Mutating a minibinder against a UTRA domain-containing protein

The starting design is a 63-residue minibinder that lays two of its strands alongside two strands of its target, a UTRA domain-containing protein from Sphingomonadales. All structures and binding effects described here are computed, and only experiments could confirm them.

Target sequence: MVYAVAGAMPLPRKVAEQTDADATADWILLRGVRRREGDALPIAATDAYFHASLADAVARFDLGANTLFGQLEQLAGISVGRVTQDIQAIAAGADIADVLGIPRRAPVLRILRCYWDGAGRIFEISVSHHPGDRFAYSMHIDLDG

Starting binder sequence: SYFLRIDLNGRVVELDDSAELLELDIRTTYYADGSIDVEVDVKYRRDGKVHPVSLSASVRAPN

Here is the predicted structure of the unmutated complex.
């Protein structure tokens, strides 16, 4: 996935309402779309928000690297305290439908990730959308081992 | 083949083309010490009948 900087802005209302993030701050938005090689249709669309205090680190990102999150430990010295992930099935709104090349109201998996530092502050939020007909989800947790 | 499979310590929800997914909410927390909390709410239709399922698990990090 290749990200592009989209600007600094307040969190969208729905993101701010769903998280304990600092809604009074600006956040730096990076946007990316993932496609399978040789396929014109996207398999994912991601909005990644970084707290404005990370602006210097974000400016130094390798936007083509495997992860943006993984660069913050080196660039800003951030220690991750926890990560939360919320996966919901939703009907595609107009903007997401256009980005993914799917009909409006088509099924979409929405993945919301929040990254907390060691002081309990959220420093990154990502919102990803995956077309439901091009995505299979599997989760396995085993207590025995 | 399936489009959704969740297995929390032998409690399994697996959905294929015989089912229609109506609602899905999976909430996972990954802690720095390796602990994991997960909550799953699923609602699906199969053979005209609606099935609500709720699962949860907590895995503690090894000492």
């Amino acid at each position: 996935m290749v990200y592009a900087v989209a600007g600094a802005m307040p969190l969208p209302r729905k993101v701010a309402e769903q998280t304990d993030a600092d809604a009074t701050a600006d956040w730096i938005l990076l946007r990316g779309v993932r496609r399978r090689e040789g396929d014109a249709l996207p398999i994912a669309a991601t909005d990644a928000y970084f707290h404005a205090s990370l602006a210097d680190a974000v400016a130094r990102f390798d936007l083509g690297a495997n992860t943006l999150f993984g660069q913050l430990e080196q660039l800003a010295g951030i220690s991750v305290g926890r990560v939360t992930q919320d996966i919901q099935a939703i009907a595609a709104g107009a903007d997401i439908a256009d980005v993914l090349g799917i009909p409006r109201r088509a099924p979409v998996l929405r993945i919301l990730r929040c990254y907390w530092d060691g002081a309990g502050r959220i420093f990154e939020i990502s919102v990803s959308h995956h077309p439901g007909d091009r995505f299979a989800y599997s989760m396995h947790i085993d207590l025995d081992g | 083949s399936y489009f959704l499979r969740i297995d929390l310590n032998g409690r399994v929800v697996e959905l294929d083309d015989s089912a229609e997914l109506l609602e899905l909410d999976i909430r996972t927390t990954y802690y720095a010490d390796g602990s994991i909390d997960v909550e799953v709410d699923v609602k699906y239709r199969r053979d005209g009948k609606v099935h609500p399922v709720s699962l949860s698990a907590s895995v503690r990090a090894p000492n």

The binder's first strand follows the target from Y137 to I141, held by backbone hydrogen bonds from F3, R5, D7 and the adjoining loop residue N9. Its third strand, from L24 to the loop residue A32, pairs in the same way with the target from A89 back to G81. Binder side chains, including L4, L8, I26 and V38, cover a largely hydrophobic surface formed by the target's I87, Y137, M139 and I141.

Each variant is made from the baseline, the best design so far, and compared with it. Mutations are always in the binder, and residues numbered above 63 always belong to the target.

The first variant is T28L, in the third strand, where threonine forms a backbone hydrogen bond with the target's Q85. Predicted affinity decreases sharply, and the complex can no longer be modelled reliably. Threonine is small and branched at its beta carbon, which suits a strand; the longer leucine may fit poorly here.

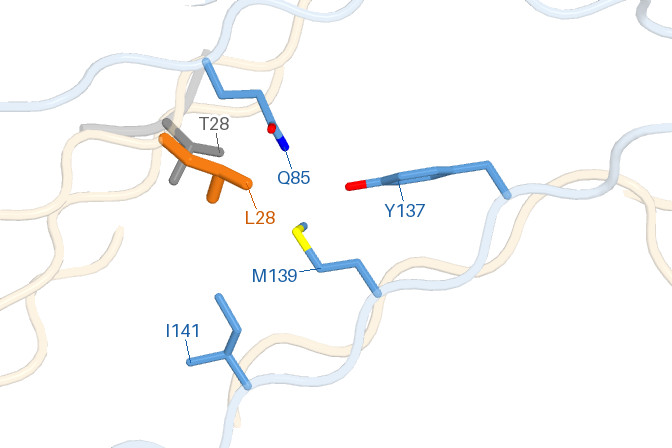
T28L beside the target's Q85, Y137, M139 and I141, with the old side chain gray, the new one orange and target residues blue. Throughout, dashed lines are the polar contacts of just the one model drawn; the discussion ignores those that don't recur across predictions.

Y2F removes the hydroxyl from a first-strand tyrosine that rests against the target's S138. The mutation is predicted to boost binding greatly, and it enters the baseline. F2 now lies against F135, while S1 gains backbone hydrogen bonds with D133 and F135, and F3 with F135. Although I26 loses contact with M139, the strand pairing is longer. A plain phenyl ring probably settles against F135 more readily than one with a polar tip, anchoring the end of the strand.

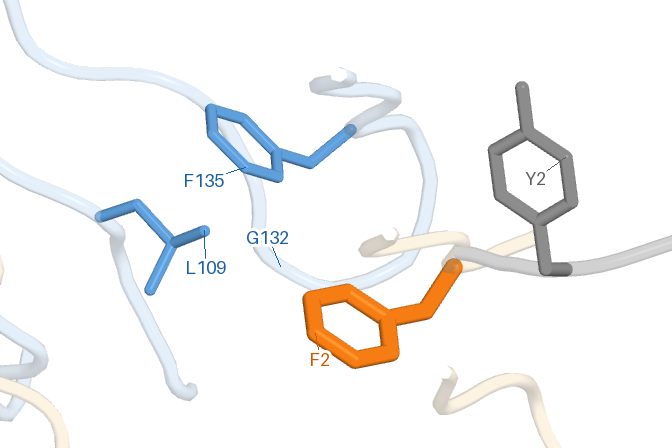
Y2F near the target's L109, G132 and F135, with the earlier binder superimposed on the new pose.

L24N puts an amide in the third strand, where leucine's backbone bonds to the target's A89. Predicted binding is much weaker. N24 touches Q88 and hydrogen-bonds to the A89 backbone, but the first strand also shifts: S1 loses its backbone bonds, and F2 leaves F135 for A136. Leucine may help hold both strands in place, which the new polar contact apparently cannot do.

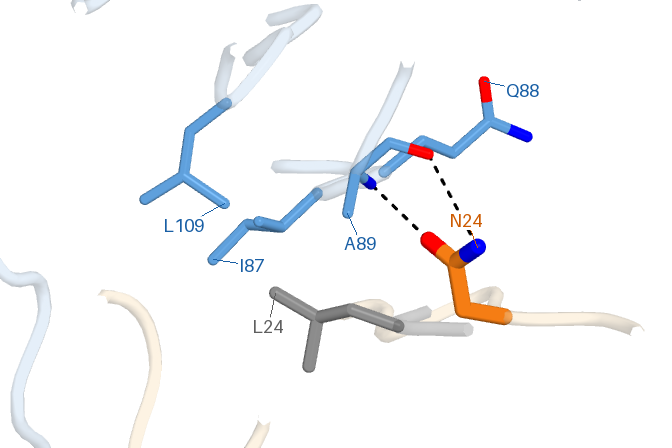
L24N with the target's I87, Q88, A89 and L109.

The next variant combines S1F, N9D and I26H. S1 pairs with the target's D133 and F135, N9 bonds to the I141 backbone and touches L143, and I26 pairs with I87 while contacting I87 and Y137. Predicted affinity increases, and all three mutations are carried forward. H26 keeps isoleucine's contacts and adds a hydrogen bond to Y137, F1 adds a backbone bond to R134, and D9 retains its contacts despite sitting near the like-charged D142. The binder's R27 also gains a salt bridge with D86, and T28 reaches M139. Histidine plausibly suits Y137 by offering both a ring and a polar partner, but no single mutation can be credited.

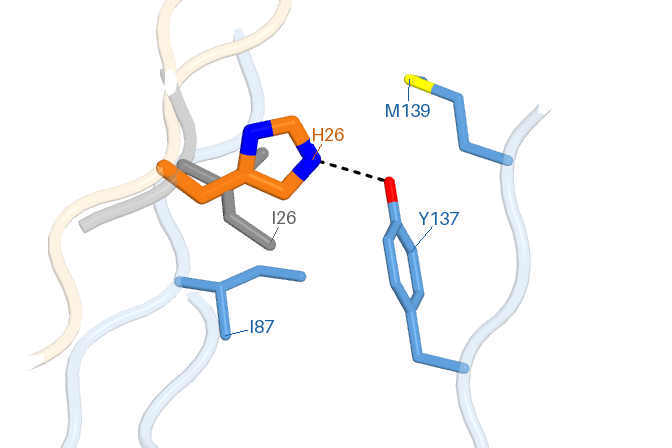
I26H with the target's I87, Y137 and M139.

F2L, L24V and T29D alter residues that lie against the target's F135, I87, and R82 and T84, respectively. Together they are predicted to impair binding severely, and no dependable model of the complex emerges. Losing the ring at position 2, shortening position 24 and introducing aspartate, a poor strand former, could each contribute.

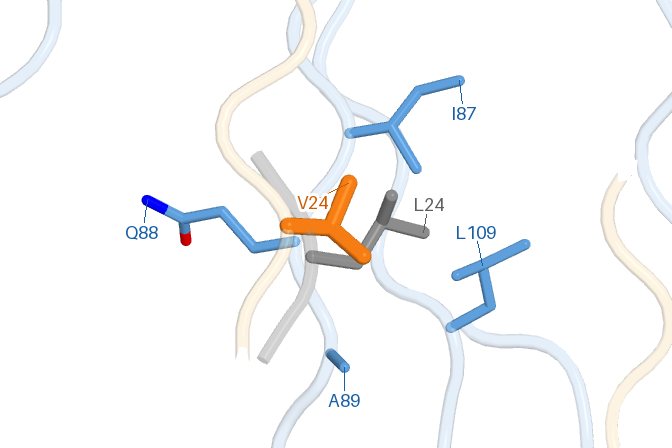
L24V beside the target's I87, Q88, A89 and L109.

Another variant carries F2Y, I6M and L24F, replacing side chains that contact F135, Y137 and I87 in turn. Predicted affinity falls steeply, and the binder's placement becomes uncertain. The return to tyrosine undoes a favorable change and is a reasonable suspect, though flexible methionine or the bulk of F24 may add to the loss.

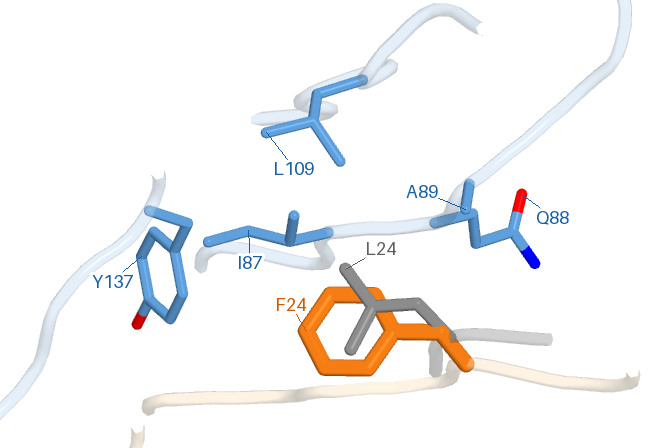
L24F among the target's I87, Q88, A89, L109 and Y137.

F2E replaces the ring resting on the target's F135 with a carboxylate. This is predicted to diminish binding greatly. E2 makes a salt bridge with the target's R36, forms backbone bonds with G132 and F135, and touches D133 and R134, but F1 loses its backbone pairing. The new polar contacts seem a poor exchange for the aromatic contact and the strand alignment it supports.

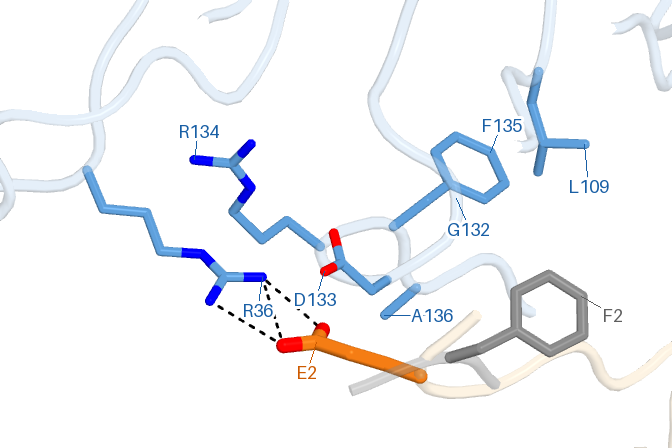
F2E with the target's R36, G132, D133, R134 and F135.

H26D, R27Y and T28W change consecutive third-strand residues: the histidine bonded to the target's Y137, the arginine paired with D86, and the threonine touching M139. Predicted binding is far weaker, with no trustworthy bound structure. The variant puts a charge by a hydrophobic surface, removes a salt bridge and adds a very large ring, any of which might disrupt the strand.

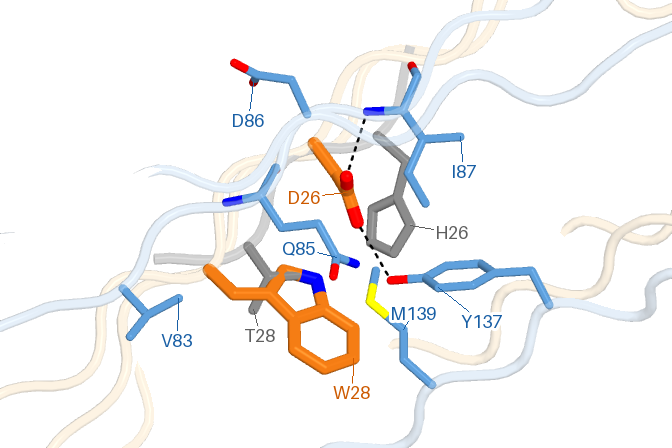
H26D and T28W with the target's Q85, D86, I87, Y137 and M139.

I6H changes a first-strand isoleucine that leans on the target's Y137. Predicted affinity drops markedly, and the modelled position of the binder is unreliable. Position 6 probably needs a hydrophobic, strand-favoring side chain. Histidine is accommodated beside the same tyrosine at position 26, so sharing a target neighbor does not make two positions interchangeable.

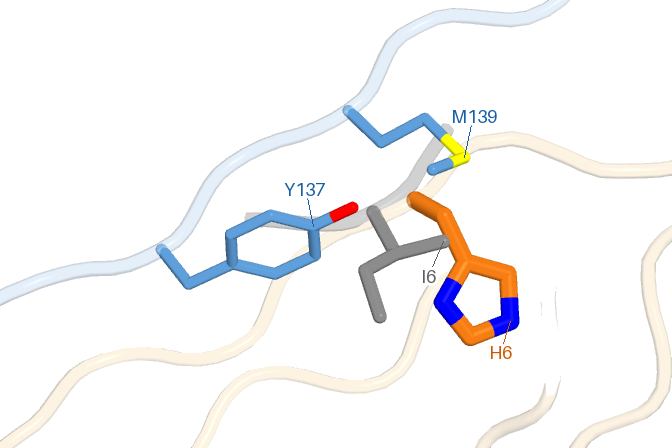
I6H next to the target's Y137 and M139.

S58K lengthens a fifth-strand residue that only grazes the target's L143. Predicted binding is essentially unchanged, and the baseline keeps serine. Lysine makes the same marginal contact, which suggests that this position is too peripheral for the added charge to matter.

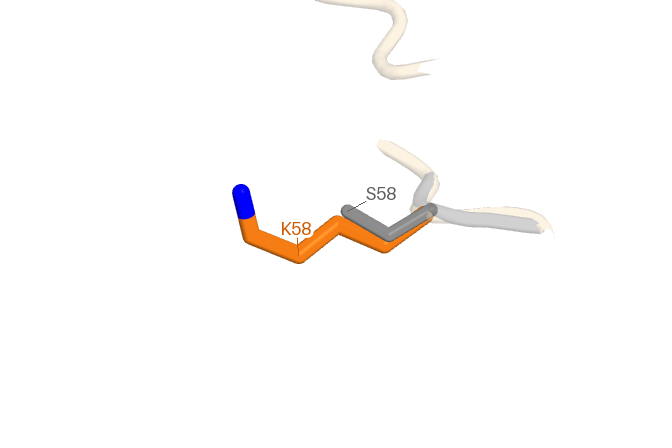
S58K, with no target residue near enough to be shown.

F3Y, R5T and L24E come next. F3 pairs with the target's F135 and Y137 and touches A136, R5 pairs with Y137 and M139, and L24 lies against I87. The combination is predicted to impair binding strongly and yields no credible docked arrangement. A charge beside I87 is a plausible cause, given the result with asparagine at position 24, but the mutations cannot be separated.

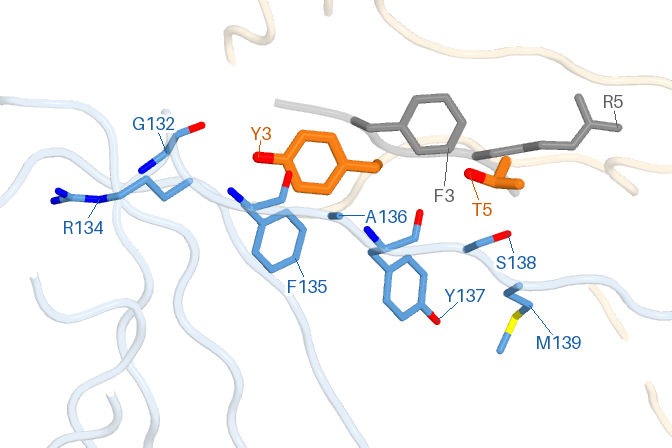
F3Y and R5T along the target's F135 to M139, with the variant superimposed on the baseline's pose.

T28Q substitutes a longer polar side chain for the threonine that pairs with the target's Q85 and touches M139. Predicted affinity decreases substantially. Q28 keeps the backbone bond and finds a hydrogen bond to Y137, but gives up M139, which the binder's I6 and L8 now contact. F1 loses its pairing as F2 bonds to G132. Leucine, tryptophan and glutamine are all larger than threonine and lack its beta branch, so size and shape probably matter more here than polarity.

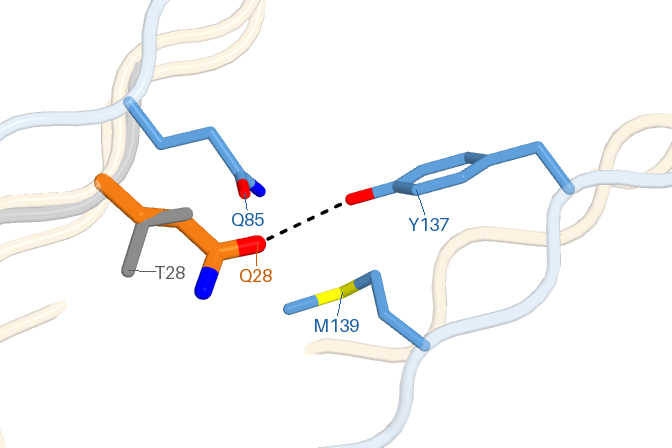
T28Q with the target's Q85, Y137 and M139.

F2A, Y31I and V59Y alter side chains touching the target's F135, R82 and L143, respectively. Binding is predicted to be much weaker. A2 bonds to the G132 backbone, I31 only brushes G81 and R82, and Y59 has no consistent partner. F1 touches G132 but loses its backbone bonds. The resemblance to F2E suggests a role for the missing ring, although contacts fade at the other two sites as well.

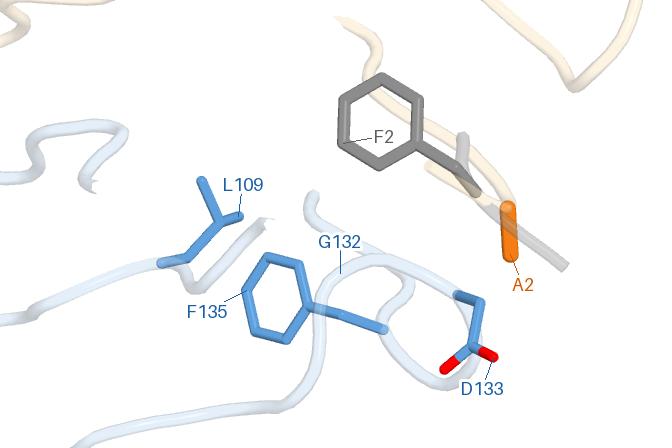
F2A near the target's L109, G132, D133 and F135.

The following variant carries F1G, F3Y and D25N. F1 pairs with the target's D133, R134 and F135, F3 pairs with F135 and Y137 and touches A136, and D25 hydrogen-bonds to Q88. This set is predicted to improve binding and becomes the baseline. G1 keeps the bonds to D133 and F135, Y3 keeps phenylalanine's contacts, and N25 only skims I87 and Q88. The contacts do not explain the gain, though removing a negative charge near the target's D86 may help. Tyrosine at position 3 is evidently tolerated, which points toward R5T or L24E in the earlier combination.

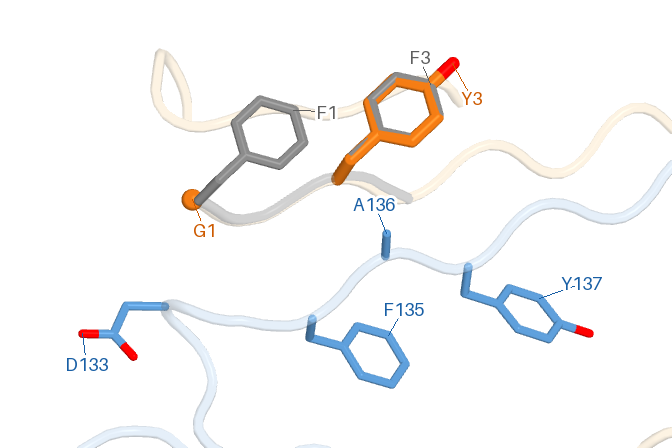
F1G and F3Y with the target's D133, F135, A136 and Y137.

F2V, L4W and L8F reshape first-strand side chains that meet the target's F135, Y137 and I141, in that order. Predicted affinity decreases. W4 still contacts Y137 and F8 reaches both I141 and L143, but V2 scarcely meets F135. G1 loses its backbone bonds, and Y3 loses its bond to F135 while moving against L109 and G132. Extra bulk farther along apparently cannot make up for a loosened strand end.

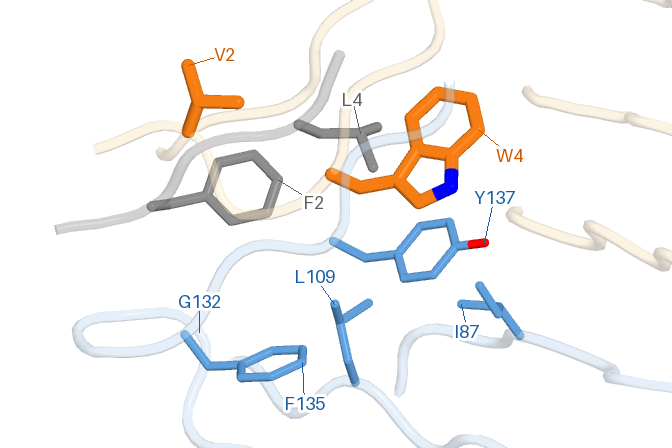
F2V and L4W with the target's I87, L109, G132, F135 and Y137.

G1Y, N25V and V38I change the glycine paired with the target's D133 and F135, the asparagine skimming I87 and Q88, and a fourth-strand valine covering M139 and I141. They are predicted to diminish binding. Y1 adds a backbone bond to R134, V25 and I38 keep their predecessors' contacts, and the binder's L21 loses touch with A89. These small differences offer no clear explanation, but an extra backbone bond is plainly no guarantee of a predicted gain.

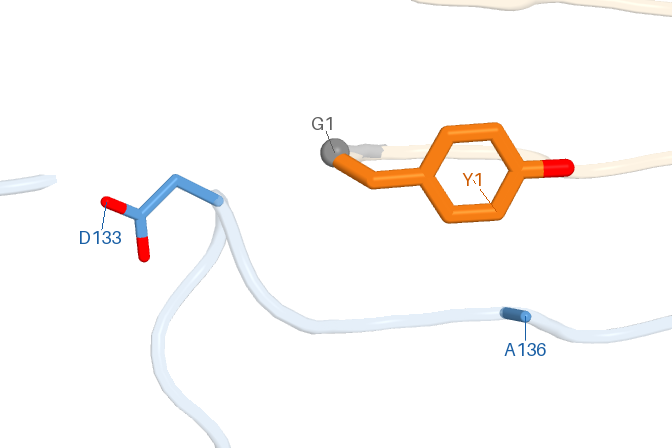
G1Y beside the target's D133 and A136.

In L8V, R27Q and S58T, the original leucine contacts the target's I141, the arginine lies over T84 and forms a salt bridge with D86, and the serine grazes L143. Predicted binding weakens greatly. V8 hardly reaches I141, Q27 touches D86 without the charge pairing, and T58 remains marginal. The binder's L21 and Y30 also lose side-chain contacts with A89 and V83. Since position 58 tolerates lysine, the changes at 8 and 27 are the likelier causes.

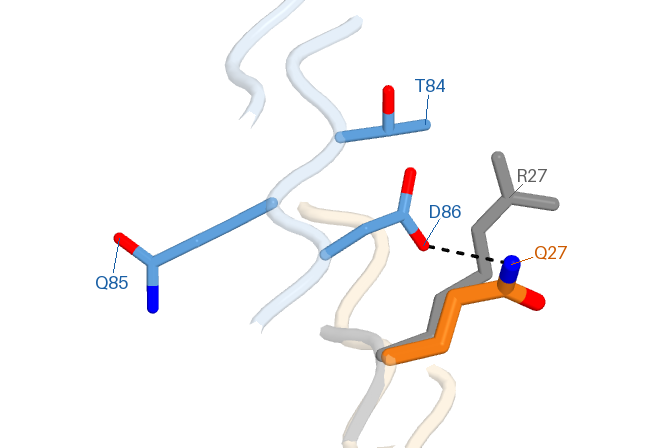
R27Q with the target's T84, Q85 and D86.

L4Q, D7E and L21K replace the leucines against the target's Y137 and A89, along with the aspartate that pairs with M139 and I141 and hydrogen-bonds to H140. Predicted affinity is far lower, and the binder cannot be placed with any certainty. Making both leucines polar probably costs hydrophobic contact, and the longer glutamate may be poorly spaced for H140.

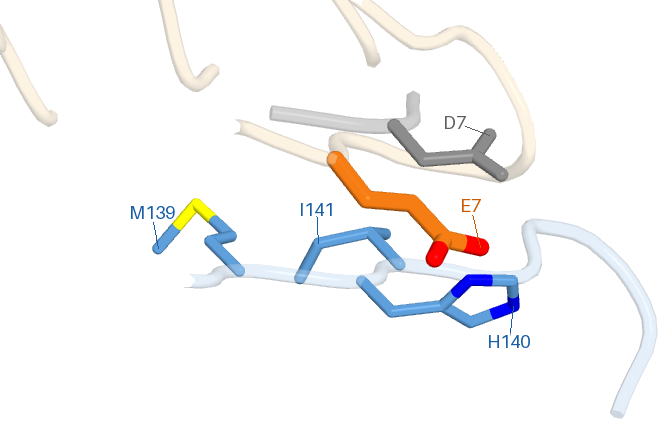
D7E by the target's M139, H140 and I141, with the variant superimposed on the baseline's pose.

L21V, Y30L and V38I exchange side chains that contact the target's A89, V83, and M139 and I141, respectively. The variant is predicted to impair binding heavily. V21 makes only faint contact with A89, and L30 keeps its backbone bond to V83 but loses the side-chain contact, while I38 retains both partners. G1 loses its bond to F135, although F2 gains contacts with L109 and G132, and N25 bonds to Q88. The smaller side chains at 21 and 30 may leave both ends of the third strand's contact poorly covered.

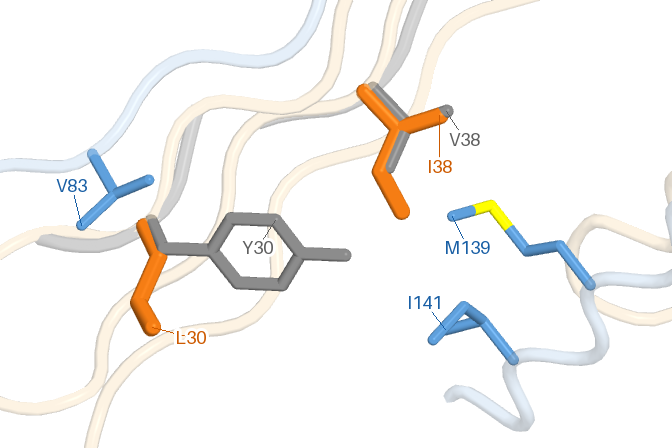
Y30L and V38I with the target's V83, M139 and I141.

The best design is therefore the baseline established by F1G, F3Y and D25N. It differs from the start by S1G, Y2F, F3Y, N9D, D25N and I26H, its interface is modelled with confidence, and its predicted binding is much stronger.

Final binder sequence: GFYLRIDLDGRVVELDDSAELLELNHRTTYYADGSIDVEVDVKYRRDGKVHPVSLSASVRAPN

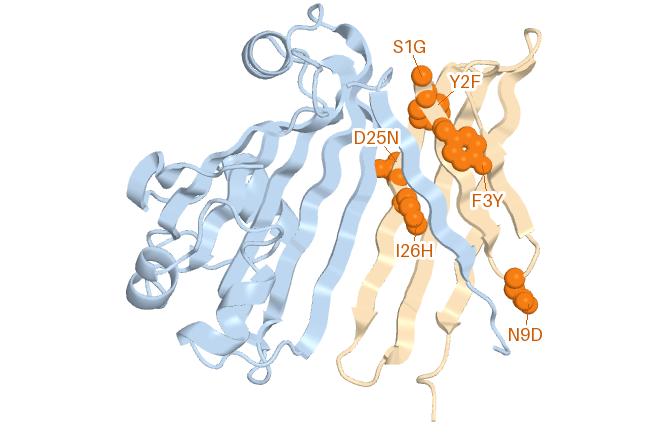
The whole final complex, with the target pale blue, the binder pale orange and side chains that differ from the start shown as orange spheres.

Against this target, the predictions favor a binder that pairs its backbone with both D133 to I141 and G81 to A89. The clearest side-chain preferences, supported by single mutations, are phenylalanine at binder position 2 against F135, isoleucine at 6 against Y137, leucine at 24 beside I87 and compact threonine at 28 beside M139. Combined mutations give more tentative support to leucines at 4, 8 and 21, valine at 38, tyrosine at 30, aspartate at 7 for H140, histidine at 26 for Y137 and arginine at 27 for D86. Position 1 acts mainly through its backbone and needs no side chain, position 3 accepts phenylalanine or tyrosine, and position 58 appears permissive. The predictions disfavor polar replacements at 2, 6 and 24, larger residues at 28, and new hydrogen bonds or salt bridges gained at the cost of the pairing at the start of the first strand.